Engineer: How does a nanobody grip a site where small hydrophobic side chains and exposed backbone lie among charged groups? Our target is a DUF4160 domain-containing protein.

Target sequence: MPTVFRADGFRFFFYSNEGDPREPVHIHVMKGDGEAKFWLHPVSVARSSGFDARTQRRLAVLVAENASVIEKAWHDHFRD

Starting nanobody: EVQLVESGGGLVQAGGSLRLSCAASGFTVSDYNMGWYRQAPGKQRVVVASILRDGFAVYANSVKGRFTISRDNAKNTVYLQMNSLKPEDTAVYYCARNDHTPHYGRTSWGQGTQVTVSS

Predicted complex (target, then binder):
């Protein structure tokens, strides 16, 4: 599970095999028992478990702020 | 049928303002996460702003403090207010809708509207 970046104690990463079948670009995030999935087109919560609404909003901010890094890493990793 | 029609682009001097509109039909904008993306010549399409279903807005760092995404549910329209425009903001701007299912995050795009900022 390659880590793309870390911020505010959250780990943002891809699962190794998510390019087959290819989903649209997305990123997973975890901290403690919490995990979530975010789409990038546009930035939005796909699903979340163990994070409250305030945390989900903070995560959406972090995804939008780092979207260029995430998209570049996605294309490099999955050979988009 | 789902349609997204962008308008409000044009030529503007640096430091100026524009307001982009995305008129939606075939769905209700408040039921979806909506966003604006832009593509400069020779570059990849990149995020500008998103407005979540609950109305919370997020922004790329390059536009924070200058751009505001909003929506008018009565008009079924999403807006991008662009202030303090810079030549770097020159791009085709696209409105986007995401499917709201966890497994089918397909994106519907408009045809785009050109924004050109002259120095």
């Amino acid at each position: 599970m390659p880590t793309v970046f870390r911020a505010d104690g959250f780990r943002f990463f891809f699962y190794s095999n998510e390019g087959d079948p290819r989903e649209p670009v997305h990123i997973h995030v975890m901290k403690g028992d919490g995990e979530a999935k975010f789409w990038l087109h546009p930035v939005s919560v796909a699903r979340s478990s163990g994070f409250d609404a305030r945390t989900q909003r903070r995560l959406a901010v972090l995804v939008a702020e780092n979207a260029s890094v995430i998209e570049k890493a996605w294309h490099d990793h999955f050979r988009d | 049928e789902v349609q997204l029609v962008e308008s409000g682009g044009g030529l503007v001097q640096a430091g100026g303002s524009l307001r982009l509109s995305c008129a939606a039909s075939g769905f209700t904008v408040s039921d979806y996460n909506m966003g604006w993306y832009r593509q400069a010549p020779g570059k990849q399409r990149v995020v500008v702003a998103s407005i979540l279903r609950d109305g919370f807005a997020v922004y790329a760092n390059s536009v924070k403090g200058r751009f505001t995404i909003s929506r008018d549910n009565a008009k079924n329209t999403v807006y991008l207010q662009m202030n303090s425009l810079k030549p770097e903001d020159t791009a085709v701007y696209y409105c986007a809708r995401n499917d709201h299912t966890p497994h089918y995050g397909r994106t519907s795009w408009g045809q785009g509207t050109q924004v050109t900022v002259s120095s």

Analyst: The structures and binding outcomes here are all computed, with no affinity measurements behind them. Numbering is sequential along each chain, rather than by an antibody scheme.

Initially, the binder's Tyr37, Ser50 and Thr107 hydrogen-bond to the backbone of target Leu40, Val43 and His41, respectively. CDR2 lies against the target's helical surface, with salt bridges from binder Asp54 to target Arg57 and from framework Lys64 to target Glu65.

Engineer: What does the binder mutation Asp99→Ala do?

Analyst: Predicted affinity is essentially unchanged. This CDR3 aspartate has no stable partner, and alanine only grazes target Trp39. The starting sequence remains the working design.

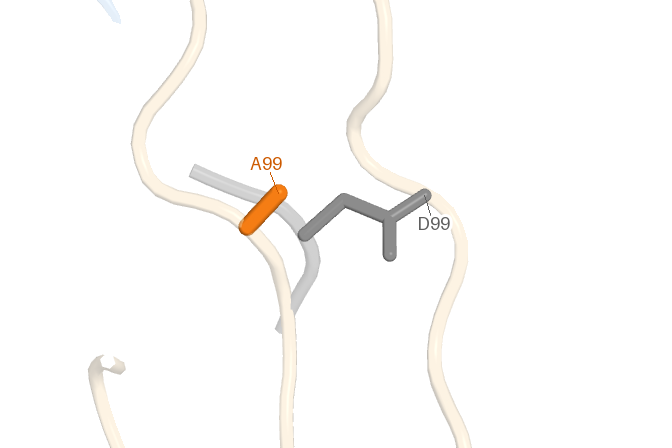
Asp99→Ala, with the old side chain gray and the new orange; target residues, blue in close-ups, are too distant to appear. Dashes in these pictures mark polar contacts in a single prediction; a bond that most other predictions lack is treated as absent in the text.

Engineer: And Asn33→Pro, Asp99→Ala and Tyr104→His together?

Analyst: That outperforms the start in silico and becomes the working design. CDR1 position 33 still rests against target Ser44, residue 99 has no lasting contact, and residue 104 still brushes target Trp39. These contacts don't explain the gain.

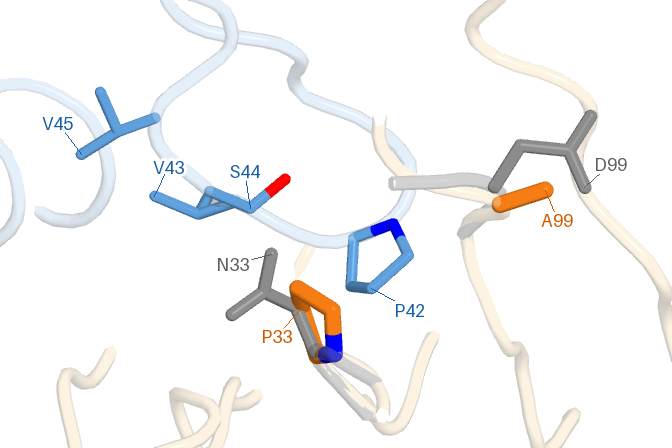
Asn33→Pro and Asp99→Ala, with target Pro42 through Val45.

Engineer: How about Val58→Trp, Asn98→His and Thr107→Arg?

Analyst: Predicted affinity is far lower, and no reliable binding geometry emerges. Binder Val58 nestles among target Val43, Ala60, Val61 and Ala64, where tryptophan may not fit. However, Asn98 and Thr107 in CDR3 both contact target His41, so any of the three could matter.

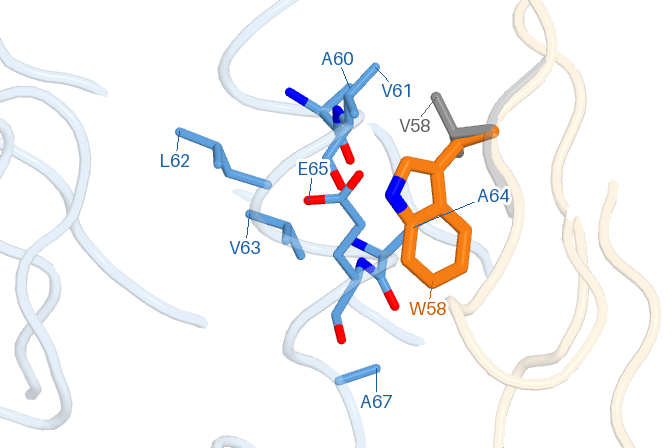
Val58→Trp overlaid on the earlier pose, near target Ala60, Val61 and Ala64.

Engineer: What of Pro33→Leu, Leu52→Tyr and Thr107→Val?

Analyst: The variant badly underperforms in silico and cannot be placed with confidence. Binder Pro33 and Leu52 both lean on target Ser44, which larger residues might crowd. Valine also lacks threonine's hydroxyl, the likely partner for the backbone of target His41.

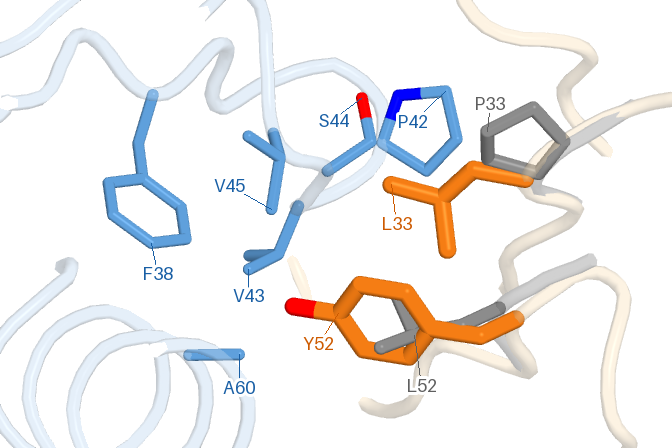
Leu52→Tyr and Pro33→Leu on the earlier pose, near target Val43 and Ser44.

Engineer: And Phe56→Tyr, Tyr59→Trp and Asn98→Glu?

Analyst: This is predicted to bind much more weakly, with no dependable pose. In CDR2, Phe56 lies against target Arg57 and Val61, while Tyr59 skims target Ala64 and Glu65. Glu98 might bury a charge beside target Trp39 and Pro42, though the trial doesn't isolate it.

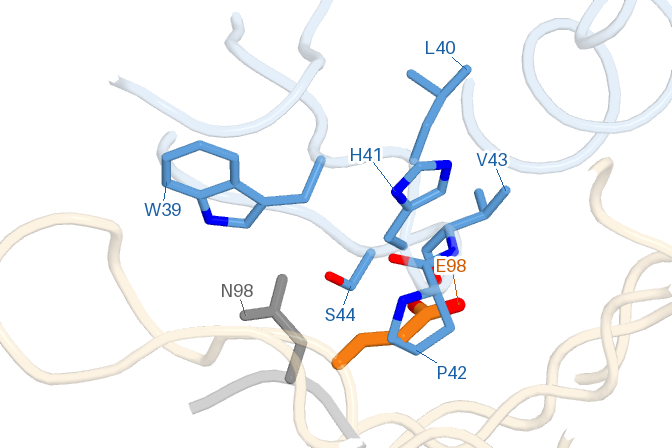
Asn98→Glu on the earlier pose, near target Trp39, His41 and Pro42.

Engineer: What happens with Pro33→Asn, Tyr59→Ile and His104→Tyr?

Analyst: Predicted affinity falls sharply, and the pose becomes uncertain. Two mutations restore starting residues, leaving the tolerated Asp99→Ala variant plus Ile59. That casts suspicion on losing Tyr59, although its faint target contacts don't show why.

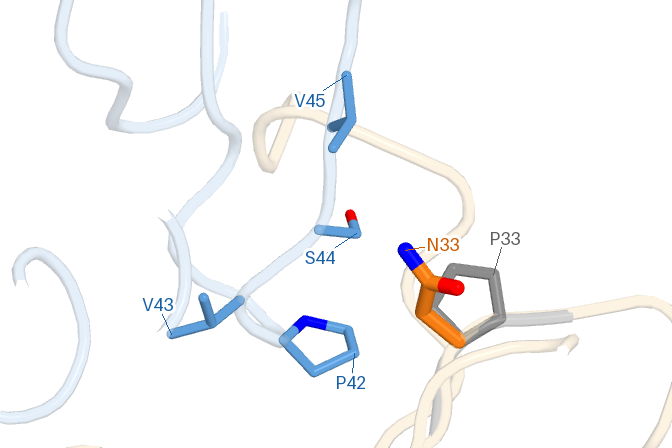
Pro33→Asn on the earlier pose, beside target Pro42 through Val45.

Engineer: And Asp54→Leu alone?

Analyst: It underperforms heavily in silico, leaving no trustworthy complex. Leucine is similar in size but cannot form the salt bridge with target Arg57, which suggests that this charge pair anchors CDR2.

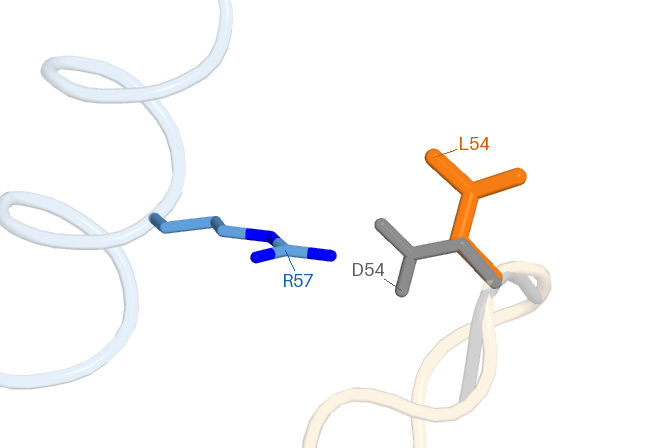
Asp54→Leu on the earlier pose, beside target Arg57.

Engineer: How do Gly35→Tyr, Tyr59→Phe and Arg97→Ser fare?

Analyst: Much weaker binding is predicted, and the placement is unresolved. Binder Gly35 and Arg97 lightly touch target Pro42, and a ring replacing glycine may obstruct its approach. Losing the arginine or Tyr59's hydroxyl could also contribute.

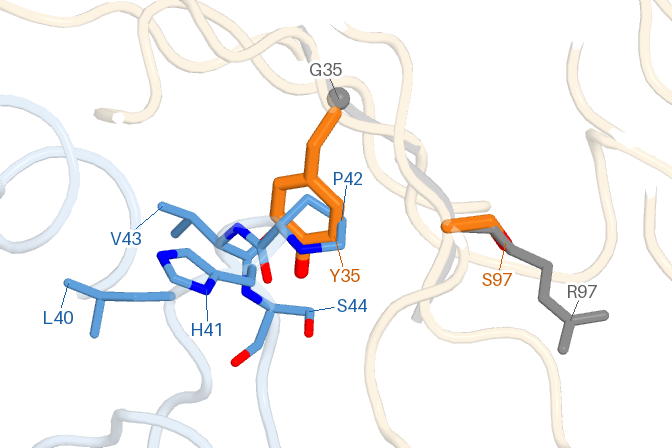
Gly35→Tyr and Arg97→Ser on the earlier pose, near target Leu40 through Ser44.

Engineer: What about Ala96→Leu?

Analyst: It is predicted to bind far more tightly, and Leu96 joins the working design. At the base of CDR3, alanine scarcely reaches target Pro42, whereas leucine presses against both target His41 and Pro42. It probably fills spare space, burying nonpolar surface against their rings.

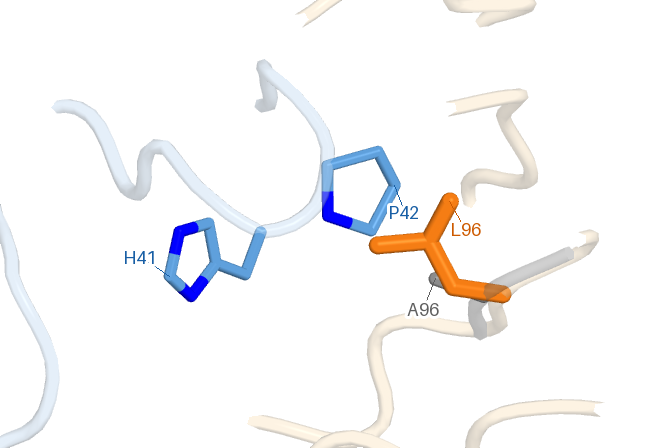
Ala96→Leu beside target His41 and Pro42.

Engineer: And Arg53→Ile?

Analyst: Predicted affinity holds about level, so Arg53 stays. Neither side chain steadily engages the target from this CDR2 position, which may be why the charge matters little.

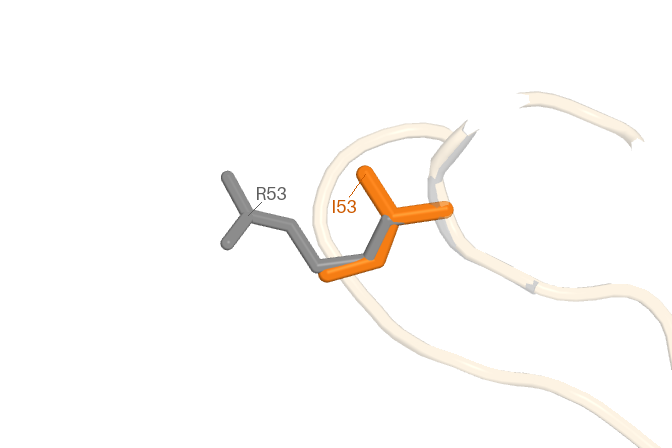
Arg53→Ile, with no target residue near enough to draw.

Engineer: What follows from Val58→Ile, His100→Tyr and His103→Pro?

Analyst: The combination falls far below the working design in silico. Ile58 keeps target Ala60 but loses target Val43, Val61 and Ala64. In CDR3, Tyr100 keeps target Trp39 but loses target Pro24, and Pro103 gives up a glancing contact with target Glu23. Binder Lys64's packing against target Glu65 and Pro102's backbone hydrogen bond to target Lys37 also vanish, suggesting that the whole interface shifts.

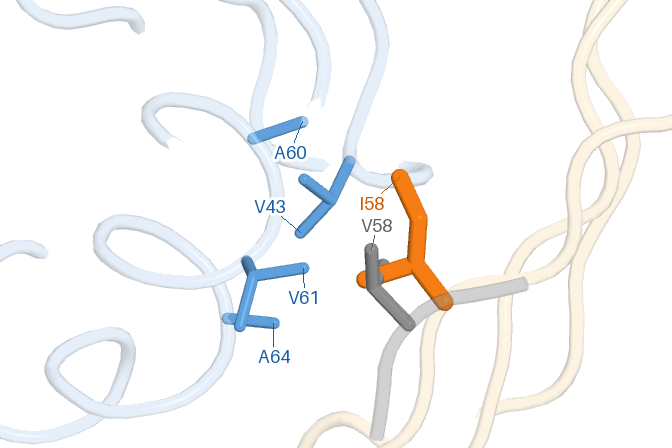
Val58→Ile with target Val43, Ala60, Val61 and Ala64.

Engineer: And Gly35→Arg, Tyr59→His and Thr101→Glu?

Analyst: Predicted affinity is much lower, without a credible pose. All three original residues touch the target only lightly, Thr101 at target Trp39. Arginine may bring too much bulk and charge beside target Pro42.

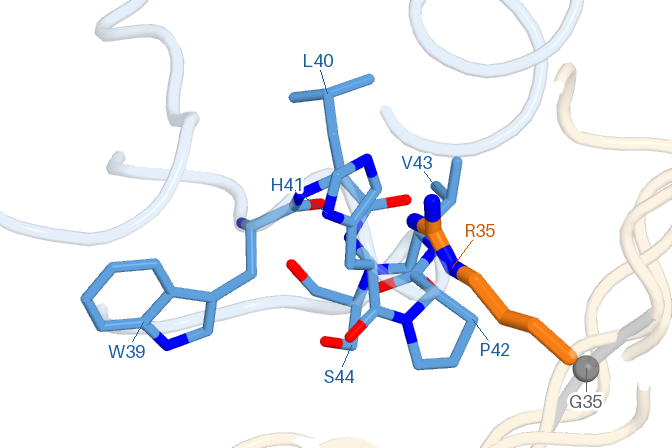
Gly35→Arg on the earlier pose, near target Trp39 through Ser44.

Engineer: What does Gly35→His do by itself?

Analyst: It too is predicted to bind far more weakly, with no settled placement. Here position 35 is isolated. Glycine's value probably lies in leaving room near target Pro42, which fits the tyrosine and arginine trials as well.

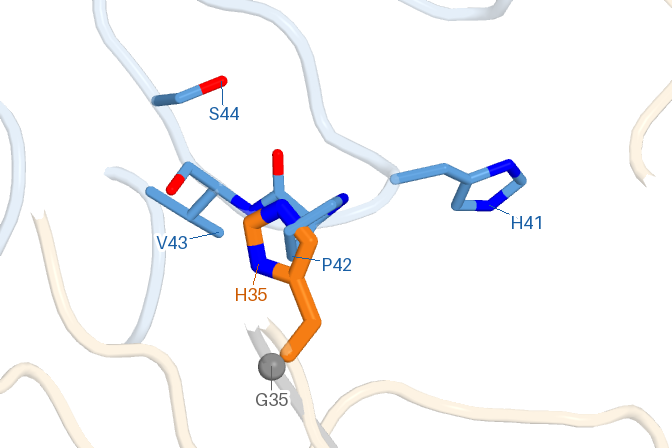
Gly35→His on the earlier pose, near target His41 through Ser44.

Engineer: How about Met34→Tyr, Val58→Phe and Leu96→Tyr?

Analyst: They underperform severely in silico, and the complex is uncertain. Binder Met34 hardly meets target Pro42, but Val58 and Leu96 are already well packed against the target. Aromatic rings may overfill those spaces.

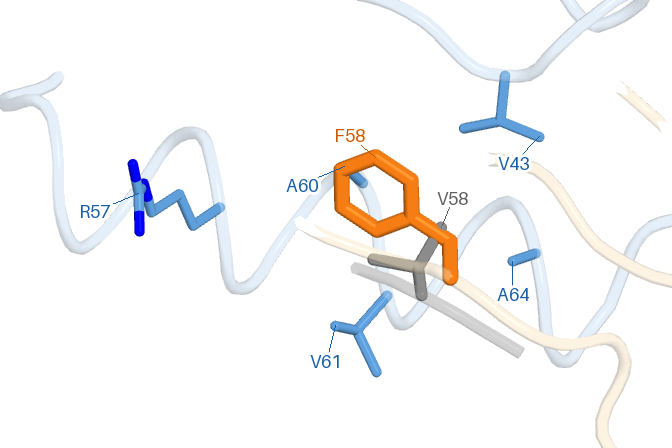
Val58→Phe with target Val43, Ala60, Val61 and Ala64.

Engineer: And Leu96→Ala, Asn98→Ala and Pro102→Gly?

Analyst: Predicted affinity is lower, so the working design stands. Ala96 surrenders leucine's packing, probably a cost given the earlier single mutation. Ala98 still meets target Pro42 but loses the hydrogen bond that Asn98 now makes to target Ser44. The bond from position 102 to target Lys37 also goes, as does binder His100's packing against target Trp39.

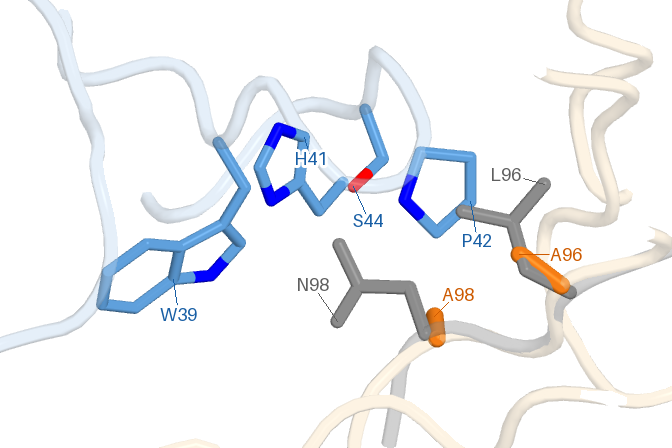
Asn98→Ala and Leu96→Ala with target Trp39, His41, Pro42 and Ser44.

Engineer: What about His100→Asp, Pro102→Gly and Gly105→Val?

Analyst: This variant is predicted to bind more tightly, and all three mutations carry forward. Asp100 loses histidine's contact with target Pro24 but stays against target Trp39 and adds a hydrogen bond to it. Val105 settles against both residues, which glycine only brushed. These gains plausibly outweigh Gly102's lost bond to target Lys37, though no mutation can be credited alone.

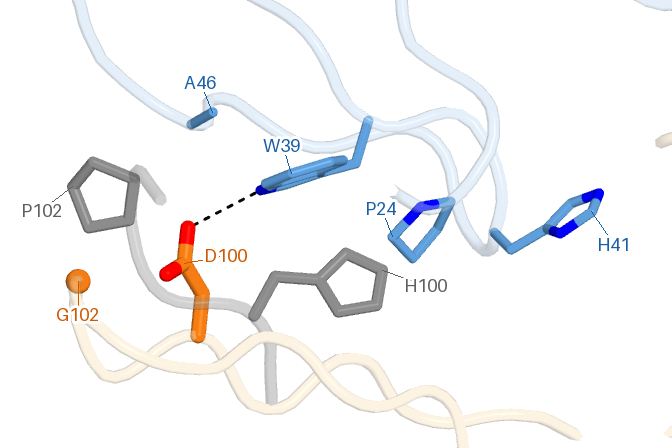
His100→Asp and Pro102→Gly with target Pro24, Trp39, His41 and Ala46.

Engineer: Which design comes out best overall?

Analyst: That one, carrying Asn33→Pro, Ala96→Leu, Asp99→Ala, His100→Asp, Pro102→Gly, Tyr104→His and Gly105→Val. Its predicted affinity is far higher than the start's, and its interface is confidently modelled.

Final sequence: EVQLVESGGGLVQAGGSLRLSCAASGFTVSDYPMGWYRQAPGKQRVVVASILRDGFAVYANSVKGRFTISRDNAKNTVYLQMNSLKPEDTAVYYCLRNADTGHHVRTSWGQGTQVTVSS

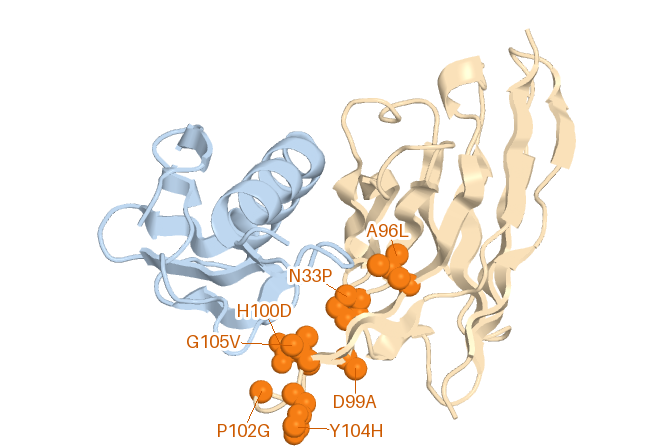
The final complex, with the target pale blue, the binder pale orange and side chains that differ from the start as orange spheres.

Engineer: So what does this target want from a binder?

Analyst: The predictions favor leucine at binder position 96 against target His41 and Pro42, aspartate at 54 opposite target Arg57, and glycine at 35. Single mutations support each choice.

Combined mutations suggest, less firmly, a compact valine at 58 against the helical surface, asparagine at 98 bonding to target Ser44, and a hydrogen-bond acceptor at 100 with a small hydrophobe at 105 around target Trp39. The favored design also keeps the binder's Tyr37, Ser50 and Thr107 bonded to target backbone, Phe56 against target Arg57 and Val61, and Lys64 paired with target Glu65.

The predictions argue against adding bulk at 35 or removing the charge at 54 and, more tentatively, against enlarging Val58 or replacing Tyr59 or Thr107.